# Side-chain edits in a nanobody designed against an Rrf2 family protein

The target was an Rrf2 family protein from Bacillota, with the sequence: MKISTKGIYALEAMIELASRNTACVSIRDIAAARNCSVKYLEQIFKQLKKAQLLISIRGKDGGYQIAKDPEEITAKDIILAVEEKLDPVVCLSHTCTRSGICRTQPVWMGMQEQIYKVLESKTLKYLTDIYRNEVSA

The starting nanobody, numbered sequentially along its chain, was: QVQLQESGGGLVQAGGSLRLSCAASGTDSIFVWMGWYRQAPGKERELVAGIVSYGRTNYADSVKSRFTISRDNAKNTVYLQMNSLKPEDTAVYYCAAIDATPDSTRYWGQGTQVTVSS

This is the structural model for those sequences.
């Protein structure tokens, strides 16, 4: 399994947005804070908007804003918004003709379940709180 | 069809107050974001205030501390309480909303005139 640079930047950008006192933040400010190009971050934000995790607010005092309560957004939601492949192992489905005879399937499904469980257990609120404690402590 | 209807505009003396309302009809879905823009004669439409469905707000610098945005999700309605009004607040105020669809569809009201006389 490999989380791309895009997945890492998406998660970090969402934490940055959630940590700000203002609800709307310009993409230029986020790009500067994360030391990445505005053009690259625009690609990530387009996917986050499509996944209904971000909205853009037009106007001088607008910017990007988190679309849902950070308590309702998980690390899984953010990573899957920008990653084409998340599964660390090819998961055999009930539509796979080998699923009924594959003796290793319980191992792979168990591993996938734990990976998803970890990602789902980390809300954006939780990650933002950790970030704030580490910065201020 | 989704429609936004503003009300509460009018003429008021400087230092006075007005409360704008905007009710959405044609949907039972909660909008991700609702807000107000304004456009004075000869100027570009500008953001005044916004509020997301979970309660966080944002304001233009020119209206901070004087204006308060709130929403009632059960009524699909957004409110703008405008206090300490100034002649420069004179504009047509437009309600706007963004839905929860992947396209983030944007809706606009017809606008309501607010005139602040000195």
């Amino acid at each position: 399994m490999k989380i791309s640079t895009k997945g890492i930047y998406a998660l970090e950008a969402m934490i940055e947005l959630a940590s700000r006192n203002t609800a709307c933040v310009s993409i230029r400010d986020i790009a500067a804070a994360r030391n990445c190009s505005v053009k690259y971050l625009e690609q990530i934000f387009k996917q986050l908007k499509k996944a209904q995790l971000l909205i853009s607010i037009r106007g001088k005092d607008g910017g990007y804003q988190i679309a849902k309560d950070p308590e309702e957004i998980t690390a899984k939601d953010i990573i899957l918004a920008v990653e084409e492949k998340l599964d660390p192992v090819v998961c055999l489905s009930h539509t796979c003709t080998r699923s009924g005879i594959c003796r290793t399937q319980p191992v792979w499904m168990g591993m996938q379940e734990q990976i998803y469980k970890v990602l789902e257990s980390k809300t954006l609120k939780y990650l933002t709180d950790i970030y704030r404690n580490e910065v201020s402590a | 069809q989704v429609q936004l209807q503003e009300s509460g505009g009018g003429l008021v003396q400087a230092g006075g107050s007005l409360r704008l309302s905007c009710a959405a009809s044609g949907t039972d879905s909660i909008f991700v974001w609702m807000g107000w823009y304004r456009q004075a004669p000869g100027k570009e439409r500008e953001l005044v205030a916004g509020i997301v469905s979970y309660g966080r707000t944002n304001y233009a610098d020119s209206v901070k501390s004087r204006f308060t945005i709130s929403r009632d999700n059960a009524k699909n309605t957004v409110y703008l309480q405008m206090n300490s009004l100034k002649p420069e607040d004179t504009a047509v105020y437009y309600c706007a909303a963004i839905d929860a669809t992947p396209d983030s569809t944007r809706y606009w009201g017809q606008g309501t005139q607010v005139t602040v006389s000195s």

All structures and binding effects described here were computed predictions, not measurements.

## The three CDR loops

The first mutant combined A100P and S104I in CDR3, and in this binder the pair sharply reduced predicted binding. Binder A100 had made a backbone hydrogen bond to target Q52, while S104 only grazed target I55. The mutant could not be placed reliably on the target. Proline lacks an amide hydrogen and may have distorted the loop, although either edit could have been responsible.

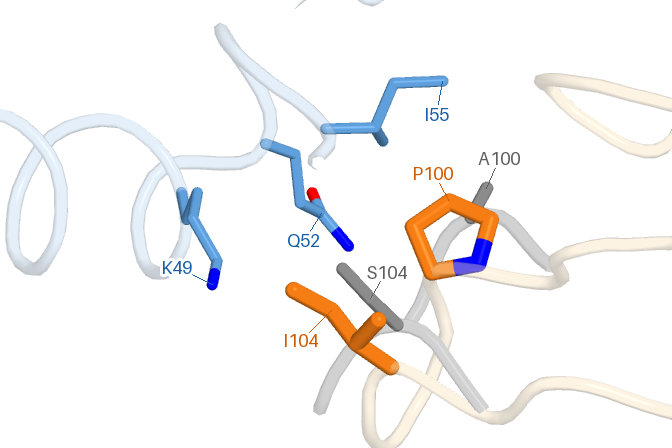
A100P and S104I on the earlier pose, with old side chains gray, new ones orange, and target K49, Q52 and I55 blue. Here and below, any dashes link polar atoms that lie close in one sampled model; only those that persist from model to model count as bonds in the text.

W33K, in CDR1, appeared highly detrimental to modelled binding. The tryptophan had rested against I55 and I57 on a target strand, and with lysine no convincing complex emerged. A flexible, charged side chain was probably a poor cover for these hydrophobic residues.

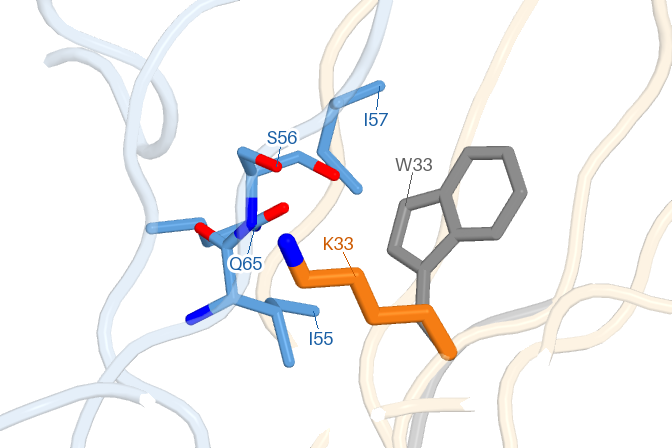
W33K overlaid on the earlier pose, beside target I55, I57 and Q65.

If tested, V32T with Y54R would be expected to fall far behind the starting design. In CDR1, V32 had contacted target I55 and A67. In CDR2, Y54 had lain along target K68, D69 and P70 and hydrogen-bonded to the I66 backbone. Both edits made packing residues more polar, which may explain why the mutant found no dependable orientation.

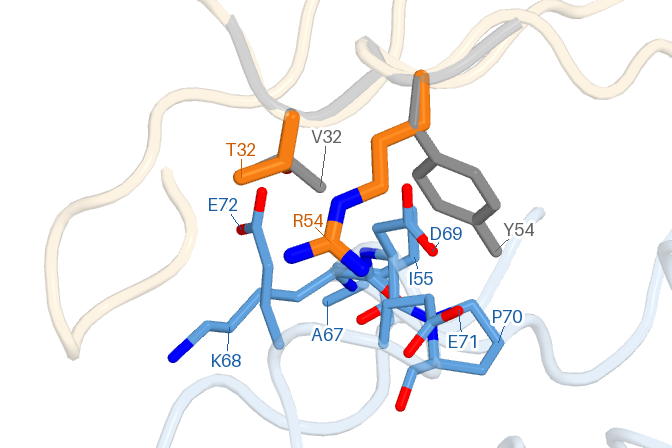
V32T and Y54R on the earlier pose, with target I55 and A67 through E72.

In this binder, the CDR3 edit R106E boosted predicted binding. The arginine had hydrogen-bonded to the side chain and backbone of target S56, but sat close to the positive charge of target R58. Glutamate gave up those bonds, packed against R58 and formed a salt bridge with it. Turning repulsion into attraction apparently outweighed the loss, and this mutant became the best design so far.

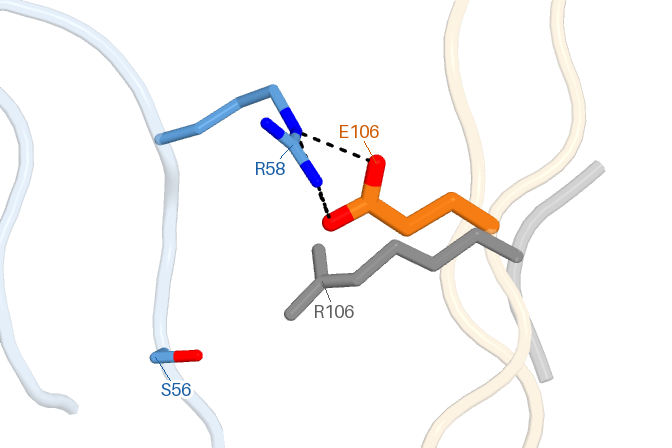
R106E with target S56 and R58.

Added to that design, N58E and S104Y appeared detrimental to computed binding. In CDR2, glutamate kept the asparagine's contact with target A23 and added packing and a hydrogen bond at target C24. The tyrosine, where serine had only brushed target I55, leaned on target K49 and I55 and hydrogen-bonded to S56. These richer contacts did not explain the decline, and neither edit was kept.

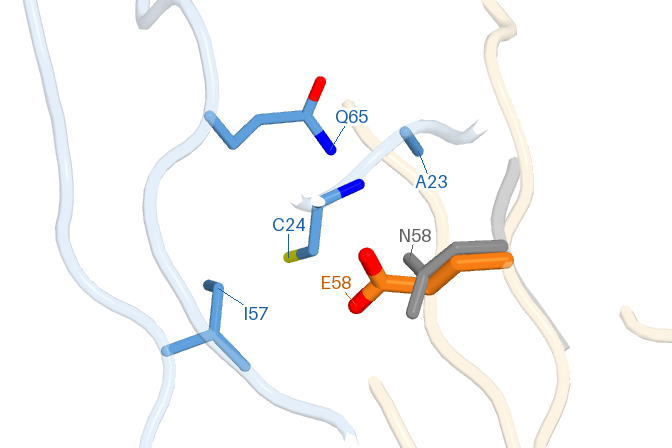
N58E with target A23, C24, I57 and Q65.

## Around the target's I55 strand and K68–P70 loop

A mutant carrying W33V and Y54M was predicted to come out far behind the best design so far. Its position on the target was uncertain. Valine offered less surface than tryptophan to target I55 and I57, and methionine lacked the tyrosine's ring and hydroxyl for the target's I66–P70 stretch. Hydrophobic character alone seemed insufficient at one or both positions.

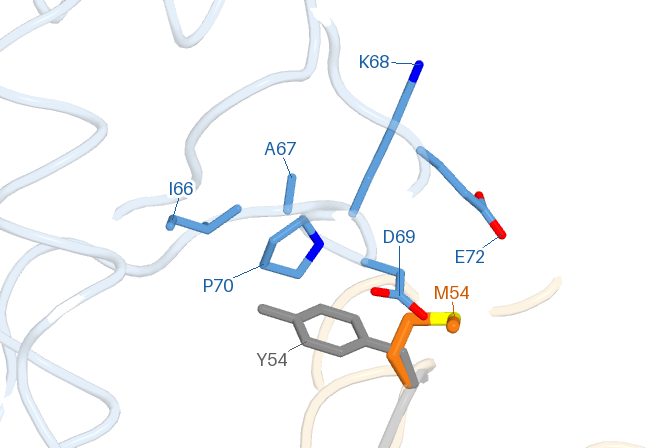
Y54M on the earlier pose, beside target I66 through P70.

In this binder, Y54V with P102L greatly reduced modelled binding. Valine made no lasting contact, forfeiting the tyrosine's hydrogen bond and its packing along the target loop. Leucine only skimmed target Q52, where proline had packed. Binder A100 gained a contact with target A67, which was apparently too little to compensate.

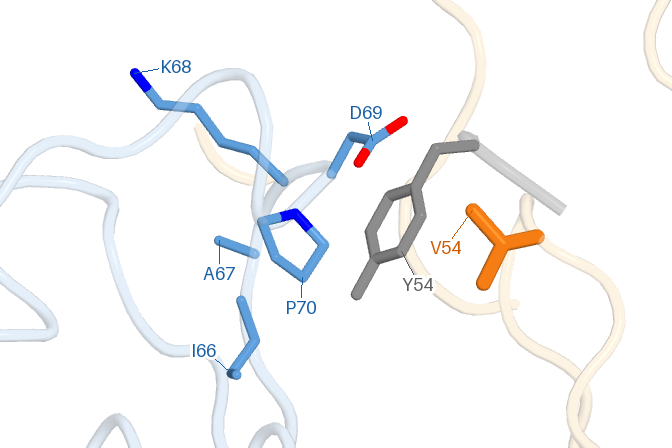
Y54V with target I66 through P70.

Y54R paired with A100P appeared severely detrimental to predicted binding. The original residues had hydrogen-bonded to target I66 and Q52, respectively, and the mutant yielded no trustworthy bound structure. Both edits had now fared badly with two different partners, although neither had been examined alone.

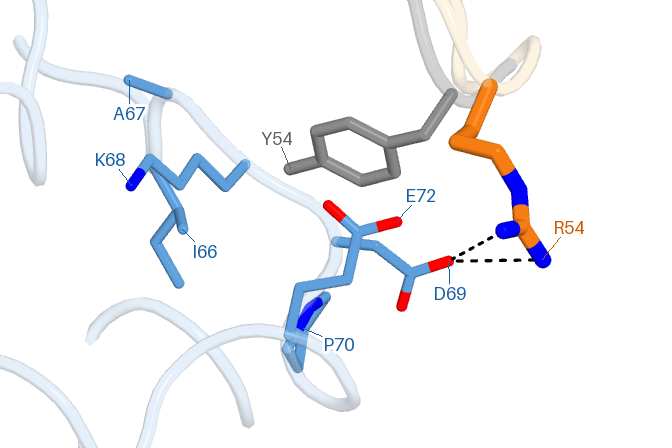
Y54R with target I66 through P70 and E72.

Were V32L and I98Y tested together, they would be expected to trail the best design so far by a wide margin. Leucine retained the valine's contacts with target I55 and A67. In CDR3, tyrosine exchanged the isoleucine's packing on target I55 for packing on I57 and a hydrogen bond to the R58 backbone. Two larger side chains may have crowded this patch, but the contacts did not establish a cause.

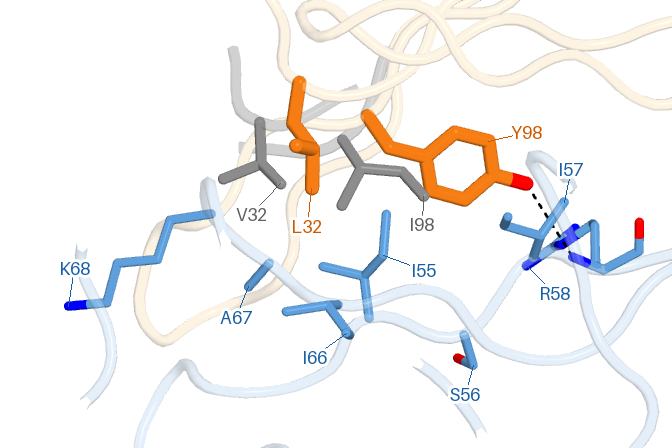
V32L and I98Y with target I55 through R58 and I66 through K68.

In this binder, V32A with A100G boosted computed binding. Alanine at binder position 32 still reached target I55 and A67, whereas glycine at 100 lost the backbone hydrogen bond to target Q52 and only lightly touched Q52 and I55. No added bond accounted for the gain, though smaller side chains or a more flexible CDR3 may have eased the fit. Both edits were carried forward alongside R106E.

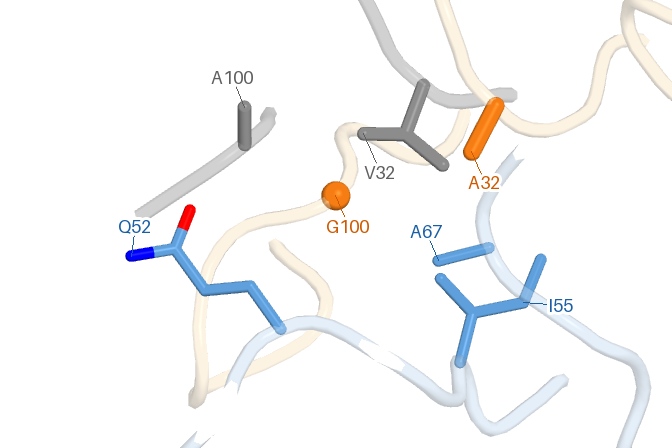
V32A and A100G with target Q52, I55 and A67.

## CDR2 near target A18–A23, and the middle of CDR3

R56Y in CDR2, together with D103W in CDR3, appeared beneficial to predicted binding. The arginine had hydrogen-bonded to the target backbone at L17, A18 and R20, but lay near the like charge of target R132. Tyrosine removed that charge, kept the A18 bond, added one to N21, and packed along A18 and R20 through T22.

Binder position 103 kept its backbone hydrogen bond to target R58. Elsewhere, binder W33 gained contact with target A23, and framework L47 made a backbone hydrogen bond to target D61. Relief of repulsion was one plausible contribution, but the two edits could not be credited separately. Both entered the best design so far.

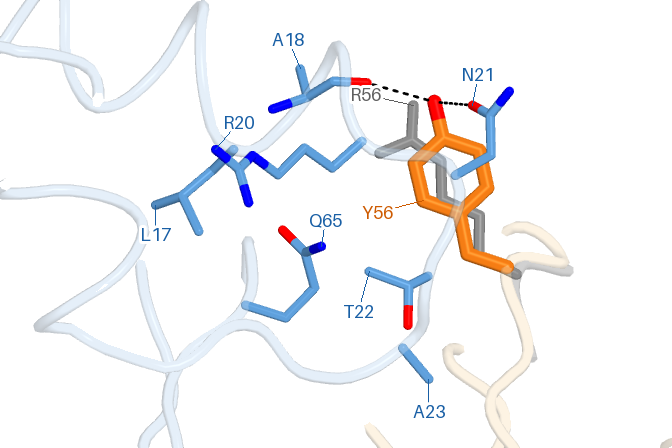
R56Y with target L17, A18 and R20 through A23.

If tested, Y56R with P102E would be expected to finish about level with the best design so far. The restored arginine bonded to the backbone of target A18 and R20 and again approached R132. Glutamate kept the proline's contact with target K50 but lost Q52. Either tyrosine was dispensable at binder position 56 or the edits offset each other, and neither was adopted.

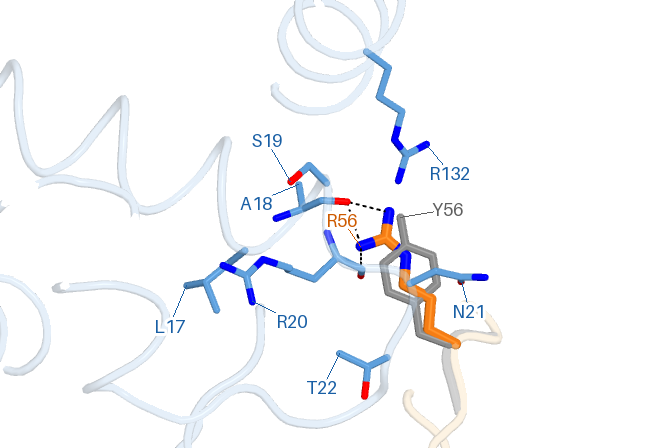
Y56R with target L17 through T22 and R132.

In this binder, S53G with S104I strongly reduced modelled binding. S53, in CDR2, had only grazed target A67 and K68. Binder S104, however, now packed against target S56 and hydrogen-bonded to both S56 and R58. No reliable complex was obtained, perhaps because a branched side chain without a hydroxyl did not suit that strand, although glycine could also have loosened CDR2.

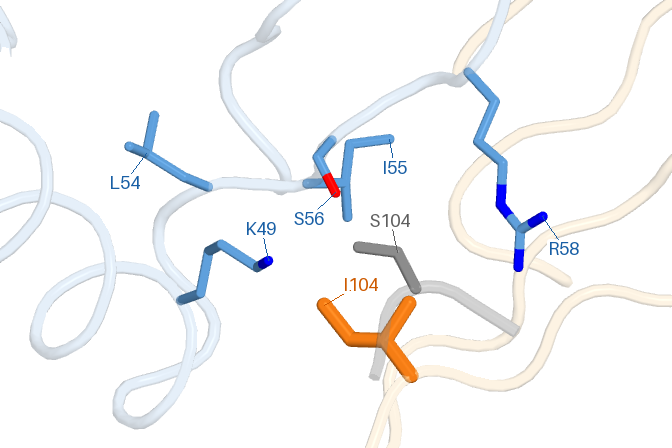
S104I with target K49, L54, I55, S56 and R58.

The CDR2 edits I51V and Y54R appeared very detrimental to computed binding. Binder I51 had scarcely reached target A23, whereas Y54 had engaged target I66 and K68 through P70. As with every mutant containing Y54R, the bound arrangement was left in doubt. Loss of the tyrosine was therefore the likelier cause, though an unproven one.

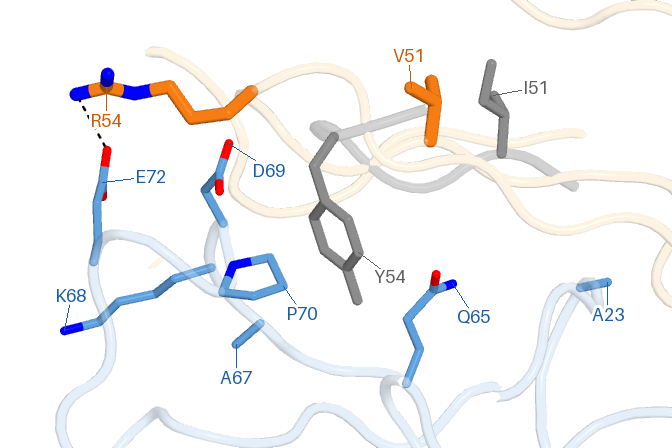
I51V and Y54R with target A23, Q65 and A67 through P70.

P102D alone was predicted to come out behind the best design so far. Proline had packed against K50 and Q52, around the end of a target helix, while aspartate held no stable contact. The wider interface also shifted: binder Y37 engaged target R58 and binder W103 reached target K46, but the contacts of binder W33 with target A23 and binder L47 with target D61 disappeared. Since the longer glutamate had kept K50 in a neutral pair, lost packing seemed a better explanation than negative charge itself.

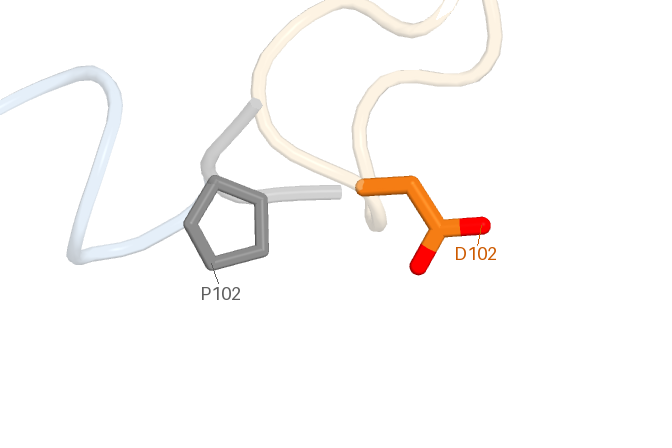
P102D with the old binder laid onto the new pose and no target residue near enough to be drawn.

In this binder, G50S did not appreciably alter predicted binding. Glycine and serine at this CDR2 position both made only glancing contact with target A23. There seemed to be room for a small side chain but little for it to do, so glycine was retained.

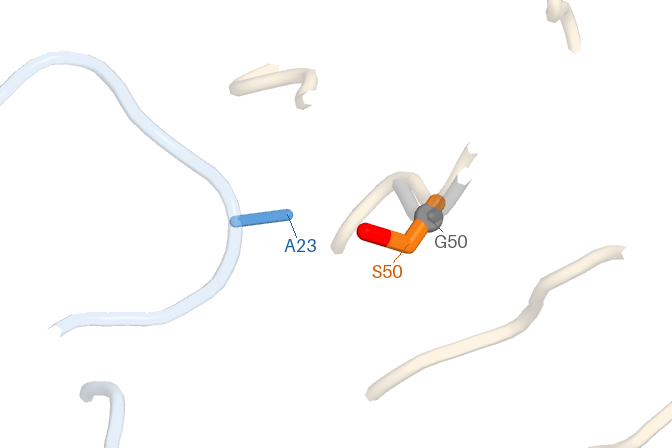
G50S with target A23.

P102G with S104I appeared highly detrimental to modelled binding. The edits removed the proline ring that met target K50 and Q52 and the serine that bonded to target S56, and no credible docking resulted. All three mutants containing S104I fared very poorly, but each carried a second edit that could have contributed.

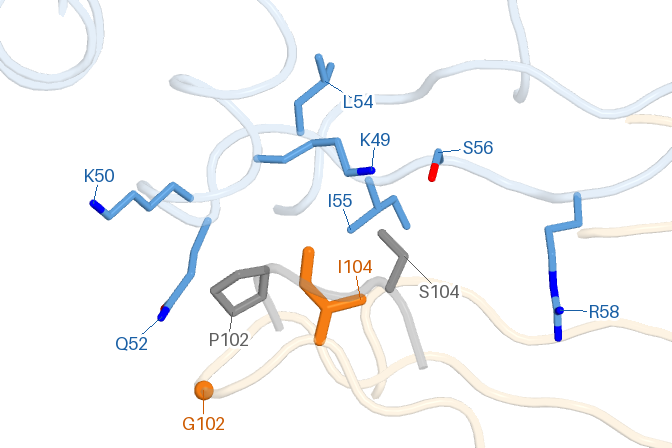
P102G and S104I with target K50, Q52, S56, R58 and neighbouring residues.

## The interface as a whole

The best design overall carried V32A, R56Y, A100G, D103W and R106E, and was predicted to bind far better than the starting nanobody.

Its sequence was: QVQLQESGGGLVQAGGSLRLSCAASGTDSIFAWMGWYRQAPGKERELVAGIVSYGYTNYADSVKSRFTISRDNAKNTVYLQMNSLKPEDTAVYYCAAIDGTPWSTEYWGQGTQVTVSS

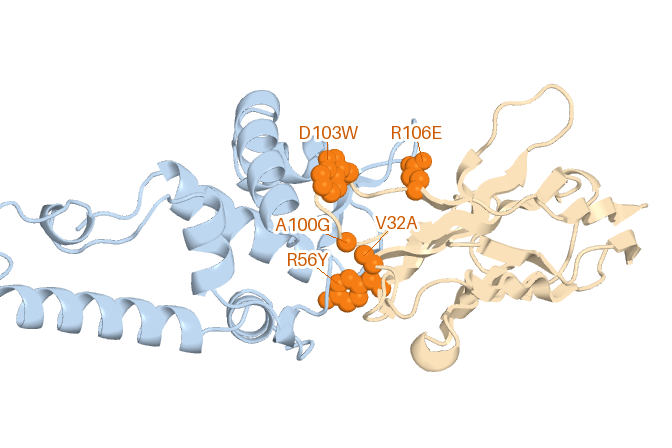
The final complex, with the target pale blue, the binder pale orange and side chains differing from the start as orange spheres.

The predictions favored a binder that covered target I55 and I57 with W33 and I98, helped by a small residue at position 32. They also favored tyrosine at binder position 54 against the target's I66–P70 stretch, although it was only ever replaced alongside another edit. Near target R58, glutamate was preferred to arginine at binder position 106, the only improvement traced to a single edit.

Around this core, the models favored keeping binder P102 against target K50 and Q52, and binder S104 beside target S56. Binder Y56 suited the target's A18–T22 segment, but its benefit was seen only jointly with W103, as was that of A32 with G100. The predictions argued against lysine at binder position 33 and aspartate at 102. On the weaker evidence of paired edits, they also argued against proline at 100, isoleucine or tyrosine at 104, and enlarging 32 and 98 together.